# Shaping a nanobody against a DUF1883 protein

The target is a DUF1883 domain-containing protein from a Calditrichota bacterium, and the sequence shown may be just one domain of it.

Target sequence: MKYLHYHFNLKSNNVVQVDLKSPAYIRLLNEEHYRAYREGKQYRFFGGLAESSPANIKPPHKGEWHLCIDLSGRDGELGATVHIIQEVASTRKQSKSKKRK

Starting nanobody (VHH): QVQLQESGGGLVQAGGSLRLSCAASGNVSRINYMGWYRQAPGKEREFVAGIGAGEPEYADSVKGRFTISRDNAKNTVYLQMNSLKPEDTAVYYCAAYLSNGTQPYWGQGTQVTVSS

Structure prediction before any mutation:
Amino acid sequence: MKYLHYHFNLKSNNVVQVDLKSPAYIRLLNEEHYRAYREGKQYRFFGGLAESSPANIKPPHKGEWHLCIDLSGRDGELGATVHIIQEVASTRKQSKSKKRK
Amino acid sequence: QVQLQESGGGLVQAGGSLRLSCAASGNVSRINYMGWYRQAPGKEREFVAGIGAGEPEYADSVKGRFTISRDNAKNTVYLQMNSLKPEDTAVYYCAAYLSNGTQPYWGQGTQVTVSS
Repeated sequence: MKYLHYHFNLKSNNVVQVDLKSPAYIRLLNEEHYRAYREGKQYRFFGGLAESSPANIKPPHKGEWHLCIDLSGRDGELGATVHIIQEVASTRKQSKSKKRK
Repeated sequence: QVQLQESGGGLVQAGGSLRLSCAASGNVSRINYMGWYRQAPGKEREFVAGIGAGEPEYADSVKGRFTISRDNAKNTVYLQMNSLKPEDTAVYYCAAYLSNGTQPYWGQGTQVTVSS
């Protein structure tokens, strides 16, 4: 299965903002569940099918997170732009270039 | 769609213990992760503990003192808080993450006050 993969160290107030070329599944996974995802095993992720852009995902806690974007057999074009933004009283956005795997 | 009811907060002396409960109702079959968060006056809400598939997760500040557990038959998660310190004083919130959801559902919060 073709997918885009990003690896972030996220802070508690970070939000992952994704702009998609086509509707796609957006999956935020910890290390354990990312390994399960890659191995075709049962996995847990945060997120879901994003039918419009931008799509926002907030991790349940800070730390190392894997963002995987896939079509899960749906038609469309796999492509994304990902930004890490801060959600505070005075919000500041932080931009980060996407990485392909 | 999901309602969360916290209970068990209160006033306790430093070194004491409390047990928080969060009962989920509504569309509970879609819940894939539940967590406890806390917010002290003037601070941002912070993660405390979470449970879903895999190992429970804890903030460093509470490891070894707090234990999260789940009773799936009751759709309830618990937070056992031992060796409480004044810096644990906060409003504690329960959150539930649904499958295919990008935002959690939140409870109303329960006050925990630890006196020295």

The site centers on the target's loop from Arg44 to Gly47 and its loop from Lys58 to His61, bordered by short strands and a helix carrying Glu32 and His33. Numbering runs sequentially along each chain, without an antibody scheme.

Every structure here, and every gain, loss or tie, is a computational estimate rather than a measurement. Each candidate changes one nanobody residue and is compared with the working design, the best so far.

## CDR2 and CDR3 around the target's loops

What does E57Y, in CDR2, do to the starting design?

Result: Predicted binding is greatly reduced. The binder's Glu57 hydrogen-bonds to the target's Asn30 and His61 and rests against the latter. With tyrosine, no reliable pose emerges, which suggests a bulky, neutral ring cannot stand in for the carboxylate.

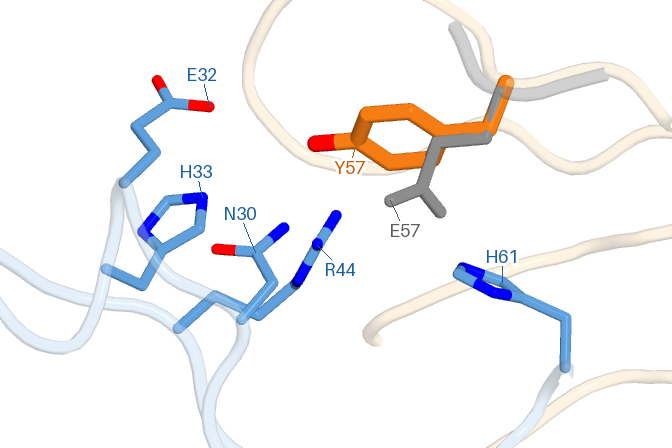
E57Y overlaid on the earlier pose near Asn30 and His61, with the old side chain gray, the new one orange and target residues blue. Here and below, any dashes link polar atoms that lie close in one sampled model; the text goes by what most predictions agree on, which may be fewer bonds.

How does Y97D, in CDR3, fare?

Result: It is computed to be strongly unfavorable. The binder's Tyr97 lies against the target's Phe46 and Pro60. Aspartate offers these nonpolar residues a small charged group instead, a likely reason the complex can no longer be placed with confidence.

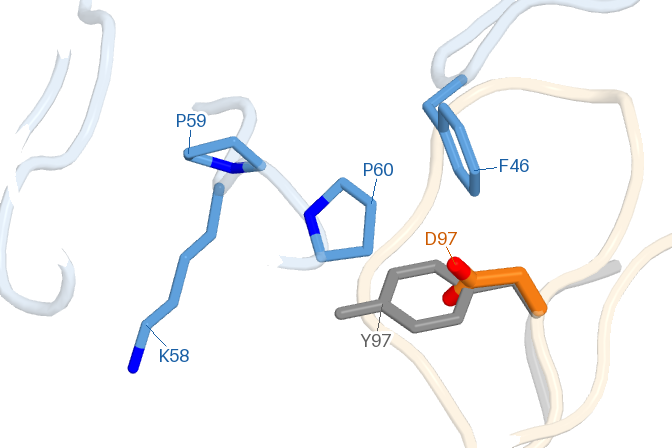
Y97D overlaid on the earlier pose beside the target's Phe46 and Pro60.

What follows from G52W, in CDR2?

Result: Predicted binding is greatly improved, and this becomes the working design. Glycine only grazes the target's Arg44, whereas tryptophan spreads across Arg44, Phe45 and Phe46, probably filling unused space. The binder's Tyr33 and Ala53 give up contacts with Arg44, and its Glu55 comes near the target's Glu32. Its Tyr97 gains hydrogen bonds to the backbone of the target's Lys58 and Pro59.

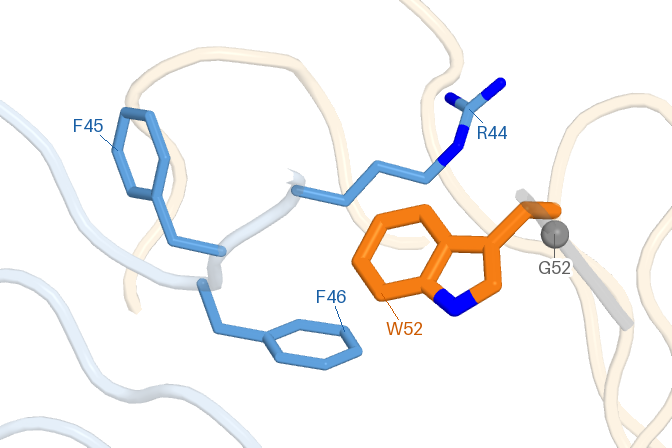
G52W with the target's Arg44, Phe45 and Phe46.

How does Y97F, in CDR3, compare?

Result: Predicted binding is reduced. The ring still meets the target's Phe46 and Pro60, but without the hydroxyl the bonds to Lys58 and Pro59 disappear. The binder's Gly101 also loses its backbone bond to the target's Gly47. New CDR3 contacts with the target's Leu49 and Asn56 apparently do not compensate.

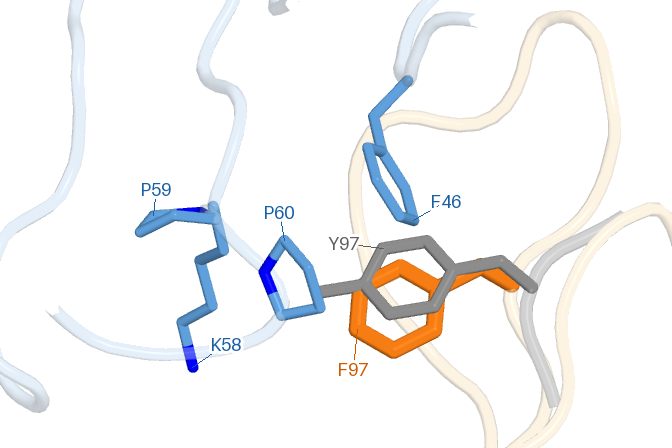
Y97F beside the target's Phe46, Lys58, Pro59 and Pro60.

What about E55L, in CDR2?

Result: The change is computed to be strongly unfavorable. The binder's Glu55 sits near the like-charged Glu32 of the target, so removing its charge might seem helpful. Leucine finds no lasting partner, although the binder's Trp52 and Ala53 gain contacts with the target's His33 and Arg44, respectively. These contacts do not explain the loss.

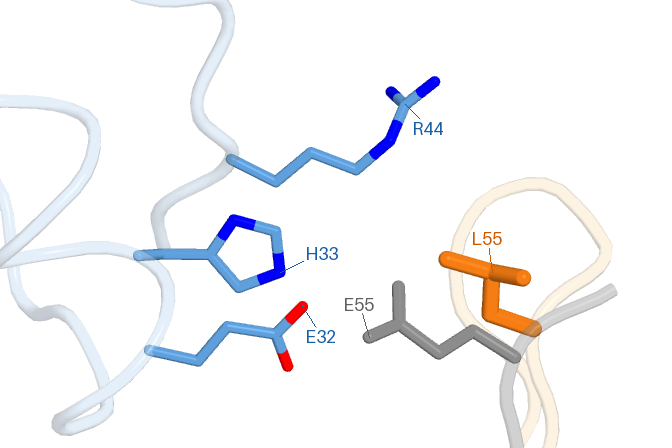
E55L near the target's Glu32, His33 and Arg44.

What is the effect of N100L, in CDR3?

Result: Predicted binding is sharply reduced. The binder's Asn100 pairs backbone to backbone with the target's Gly47 and touches Gly48, but the leucine variant has no dependable pose. Asparagine readily adopts turn shapes that leucine disfavors, so it may help position the backbone.

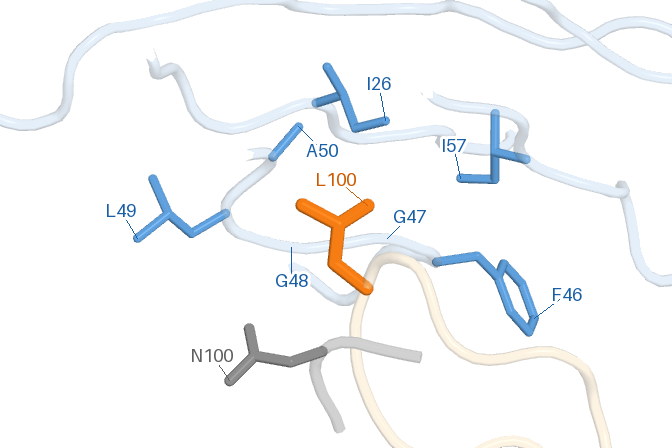
N100L overlaid on the earlier pose near the target's Gly47, Gly48 and Leu49.

Where does E57P, in CDR2, lead?

Result: It is computed to be highly unfavorable. The binder's Glu57 hydrogen-bonds to the target's His61 and leans against it. Proline has no polar side chain for that bond and constrains the backbone, and either could explain why the pose becomes uncertain.

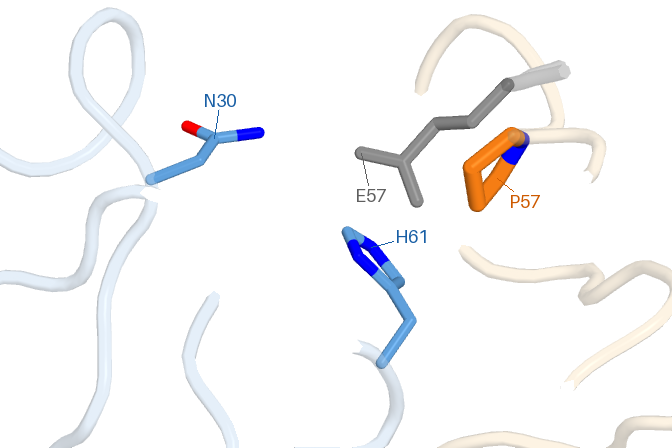
E57P near the target's Asn30 and His61.

How does Y97H, in CDR3, turn out?

Result: Predicted binding is much reduced. Histidine keeps contact with the target's Phe46 and Pro60 but misses the backbone of Lys58 and Pro59. The binder's Thr102 also lets go of the target's Asn56 and Ile57. The smaller, more polar ring seems a poor substitute for both tyrosine's surface and its reach.

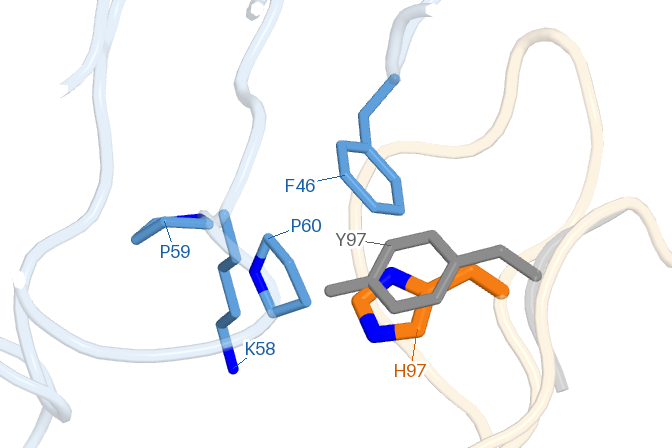
Y97H beside the target's Phe46, Lys58, Pro59 and Pro60.

And Y97S, at the same position?

Result: This is computed to be strongly unfavorable, and no trustworthy pose remains. Serine has a hydroxyl, but no ring to cover the target's Phe46 and Pro60 or to carry that hydroxyl toward Lys58 and Pro59. The substitutions together suggest that the binder needs both parts of tyrosine.

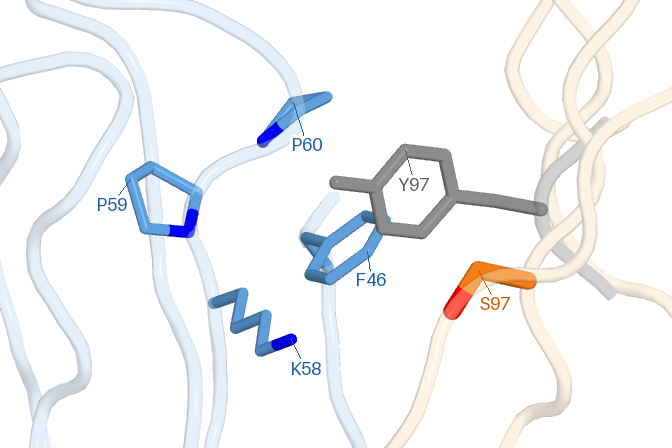
Y97S with the target's Phe46, Lys58, Pro59 and Pro60.

What happens with G101F, in CDR3?

Result: Predicted binding is greatly reduced. The binder's Gly101 makes a backbone hydrogen bond with the target's Gly47, which phenylalanine merely brushes. The binder's Tyr97 and Thr102 lose their bonds to the target's Lys58, and its Asn100 leaves Gly48. Glycine's flexibility probably lets the whole loop seat itself.

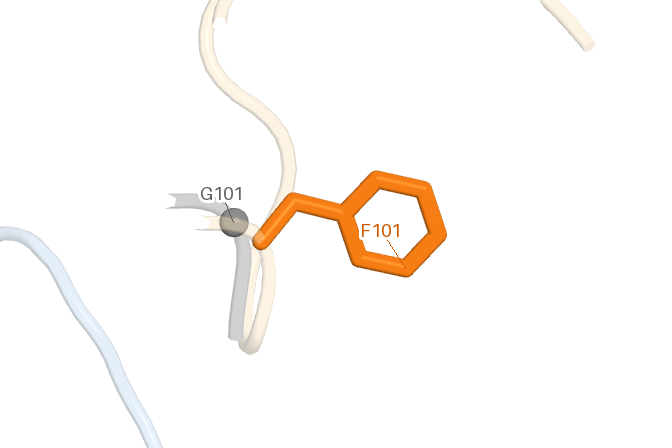
G101F, with no target residue near enough to draw.

What does E57Q, in CDR2, do?

Result: It is computed to be very unfavorable. Glutamine is nearly glutamate's shape and can also hydrogen-bond, yet the pose that held the binder's Glu57 against the target's His61 is no longer reliable. With tyrosine and proline faring similarly, the negative charge itself appears to matter.

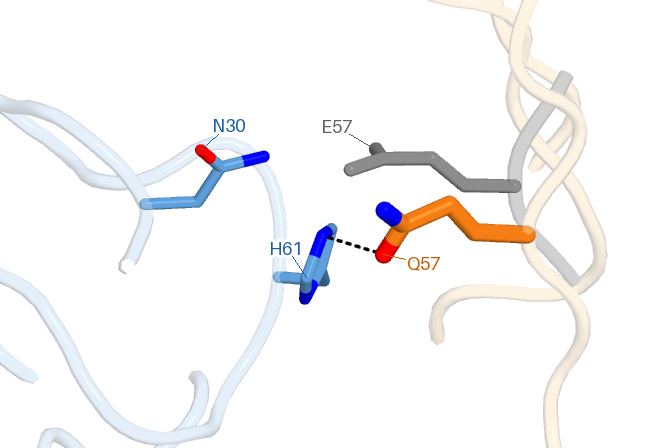
E57Q near the target's Asn30 and His61.

## CDR3 along the strands, and the neighboring loops

How does T102F, in CDR3, fare?

Result: Predicted binding is improved, and the working design now carries G52W+T102F. Threonine touches the target's Ile57 and hydrogen-bonds to the backbone of Asn56. Phenylalanine gives up that bond but nestles among Ile26, Gly47, Gly48, Leu49, Ala50 and Ile57, keeping the backbone pairing with Lys58. Covering this largely nonpolar patch plausibly drives the gain. The binder's Asn100 also gains a bond to the backbone of the target's Leu49.

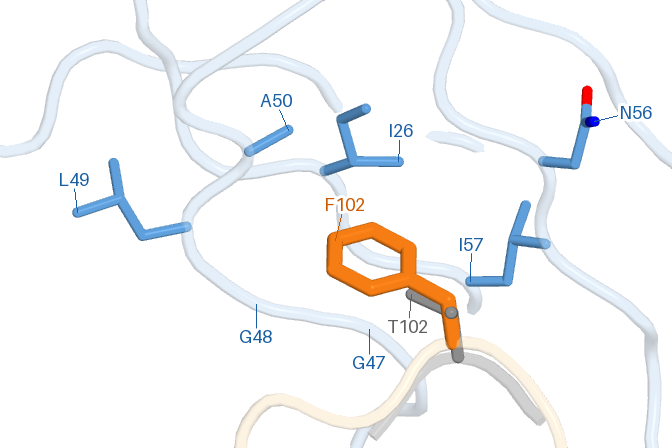
T102F among the target's Ile26, Gly47, Gly48, Leu49, Ala50 and Ile57.

What comes of Y33P, in CDR1?

Result: The change is computed to be strongly unfavorable. The binder's Tyr33 contacts the target's Phe46 and Pro60, while proline retains only Phe46. The binder's Asn32 and Tyr37 lose their bonds to the backbone of the target's Phe45 and Pro60, respectively, and its Glu57 approaches the target's Glu32. Despite a new salt bridge from the binder's Glu44 to the target's Lys62, the rearranged interface seems to fit less well.

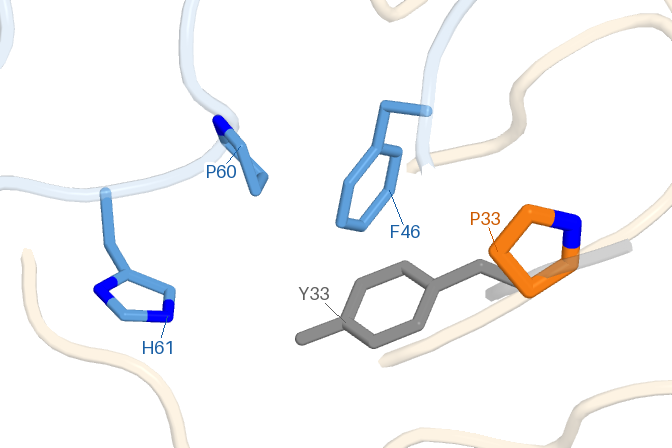
Y33P beside the target's Phe46, Pro60 and His61.

What is the effect of Q103R, in CDR3?

Result: Predicted binding is essentially unchanged, so the working design keeps glutamine. Both side chains lie against the target's Lys58. Arginine adds a salt bridge to the target's Glu87, while the binder's Asn32 loses its bond to the target's Phe45. These may offset each other, or the bridge may contribute little in water.

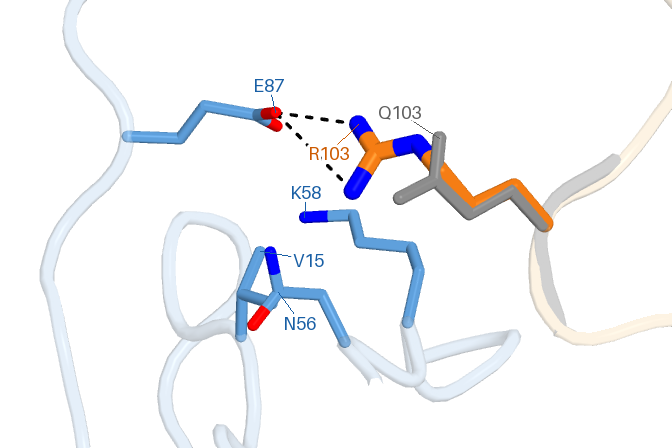
Q103R near the target's Lys58 and Glu87.

What does W52G, in CDR2, do in this setting?

Result: Predicted binding is reduced. Tryptophan's contacts with the target's Arg44, Phe45 and Phe46 vanish, and glycine makes no persistent ones. The binder's Ala53 touches Arg44, but its Asn32 and Glu55 lose hydrogen bonds to the target's Phe45 and His33, respectively. Tryptophan thus appears to contribute even with Phe102 present.

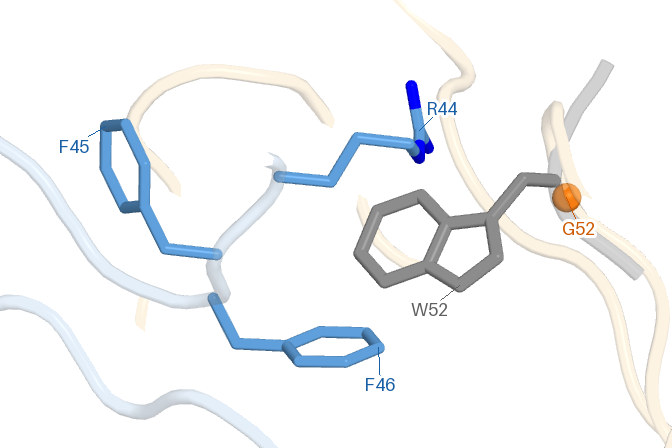
W52G with the target's Arg44, Phe45 and Phe46.

How does F102L, in CDR3, compare?

Result: It is computed to be unfavorable. Leucine keeps contact with the target's Gly47 and Ile57, retains the Lys58 backbone bond and adds Asn56, but misses Ile26, Gly48, Leu49 and Ala50. The binder's Gln103 gains a bond to the target's Asn56, while its Asn32 loses the one to Phe45. Greasiness alone seems insufficient without the ring's breadth.

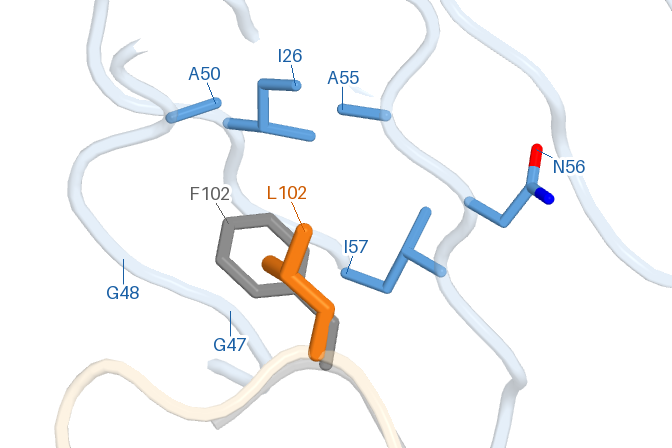
F102L among the target's Ile26, Gly47, Gly48, Ala50 and Ile57.

## The whole interface

The best design overall is G52W+T102F. Its interface is modelled with confidence, and its predicted binding is greatly improved over the start.

Final nanobody: QVQLQESGGGLVQAGGSLRLSCAASGNVSRINYMGWYRQAPGKEREFVAGIWAGEPEYADSVKGRFTISRDNAKNTVYLQMNSLKPEDTAVYYCAAYLSNGFQPYWGQGTQVTVSS

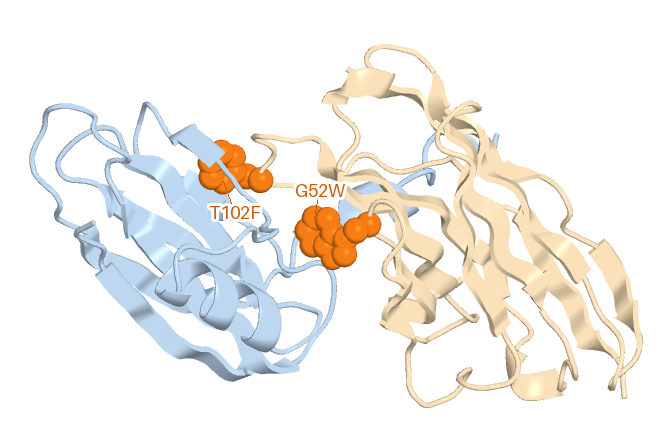
The final complex, with the target pale blue, the binder pale orange and the changed side chains, Trp52 and Phe102, as orange spheres.

The predictions favor broad aromatic side chains on the binder: Trp52 over the target's Arg44 to Phe46, and Phe102 in the patch around Ile26, Ala50 and Ile57. They favor tyrosine at binder positions 33 and 97 against the target's Phe46 and Pro60, with the hydroxyl of Tyr97 reaching the backbone of Lys58 and Pro59.

On the polar side, they favor the binder's Glu57 facing the target's His61, its Glu55 near His33, and its Asn100 and Gly101 pairing with the backbone of Gly47. Binder position 103 accepts glutamine or arginine. The changes to avoid, by these estimates, are shrinking the aromatic residues, replacing either glutamate with a neutral side chain, and putting large nonpolar groups at binder positions 100 or 101.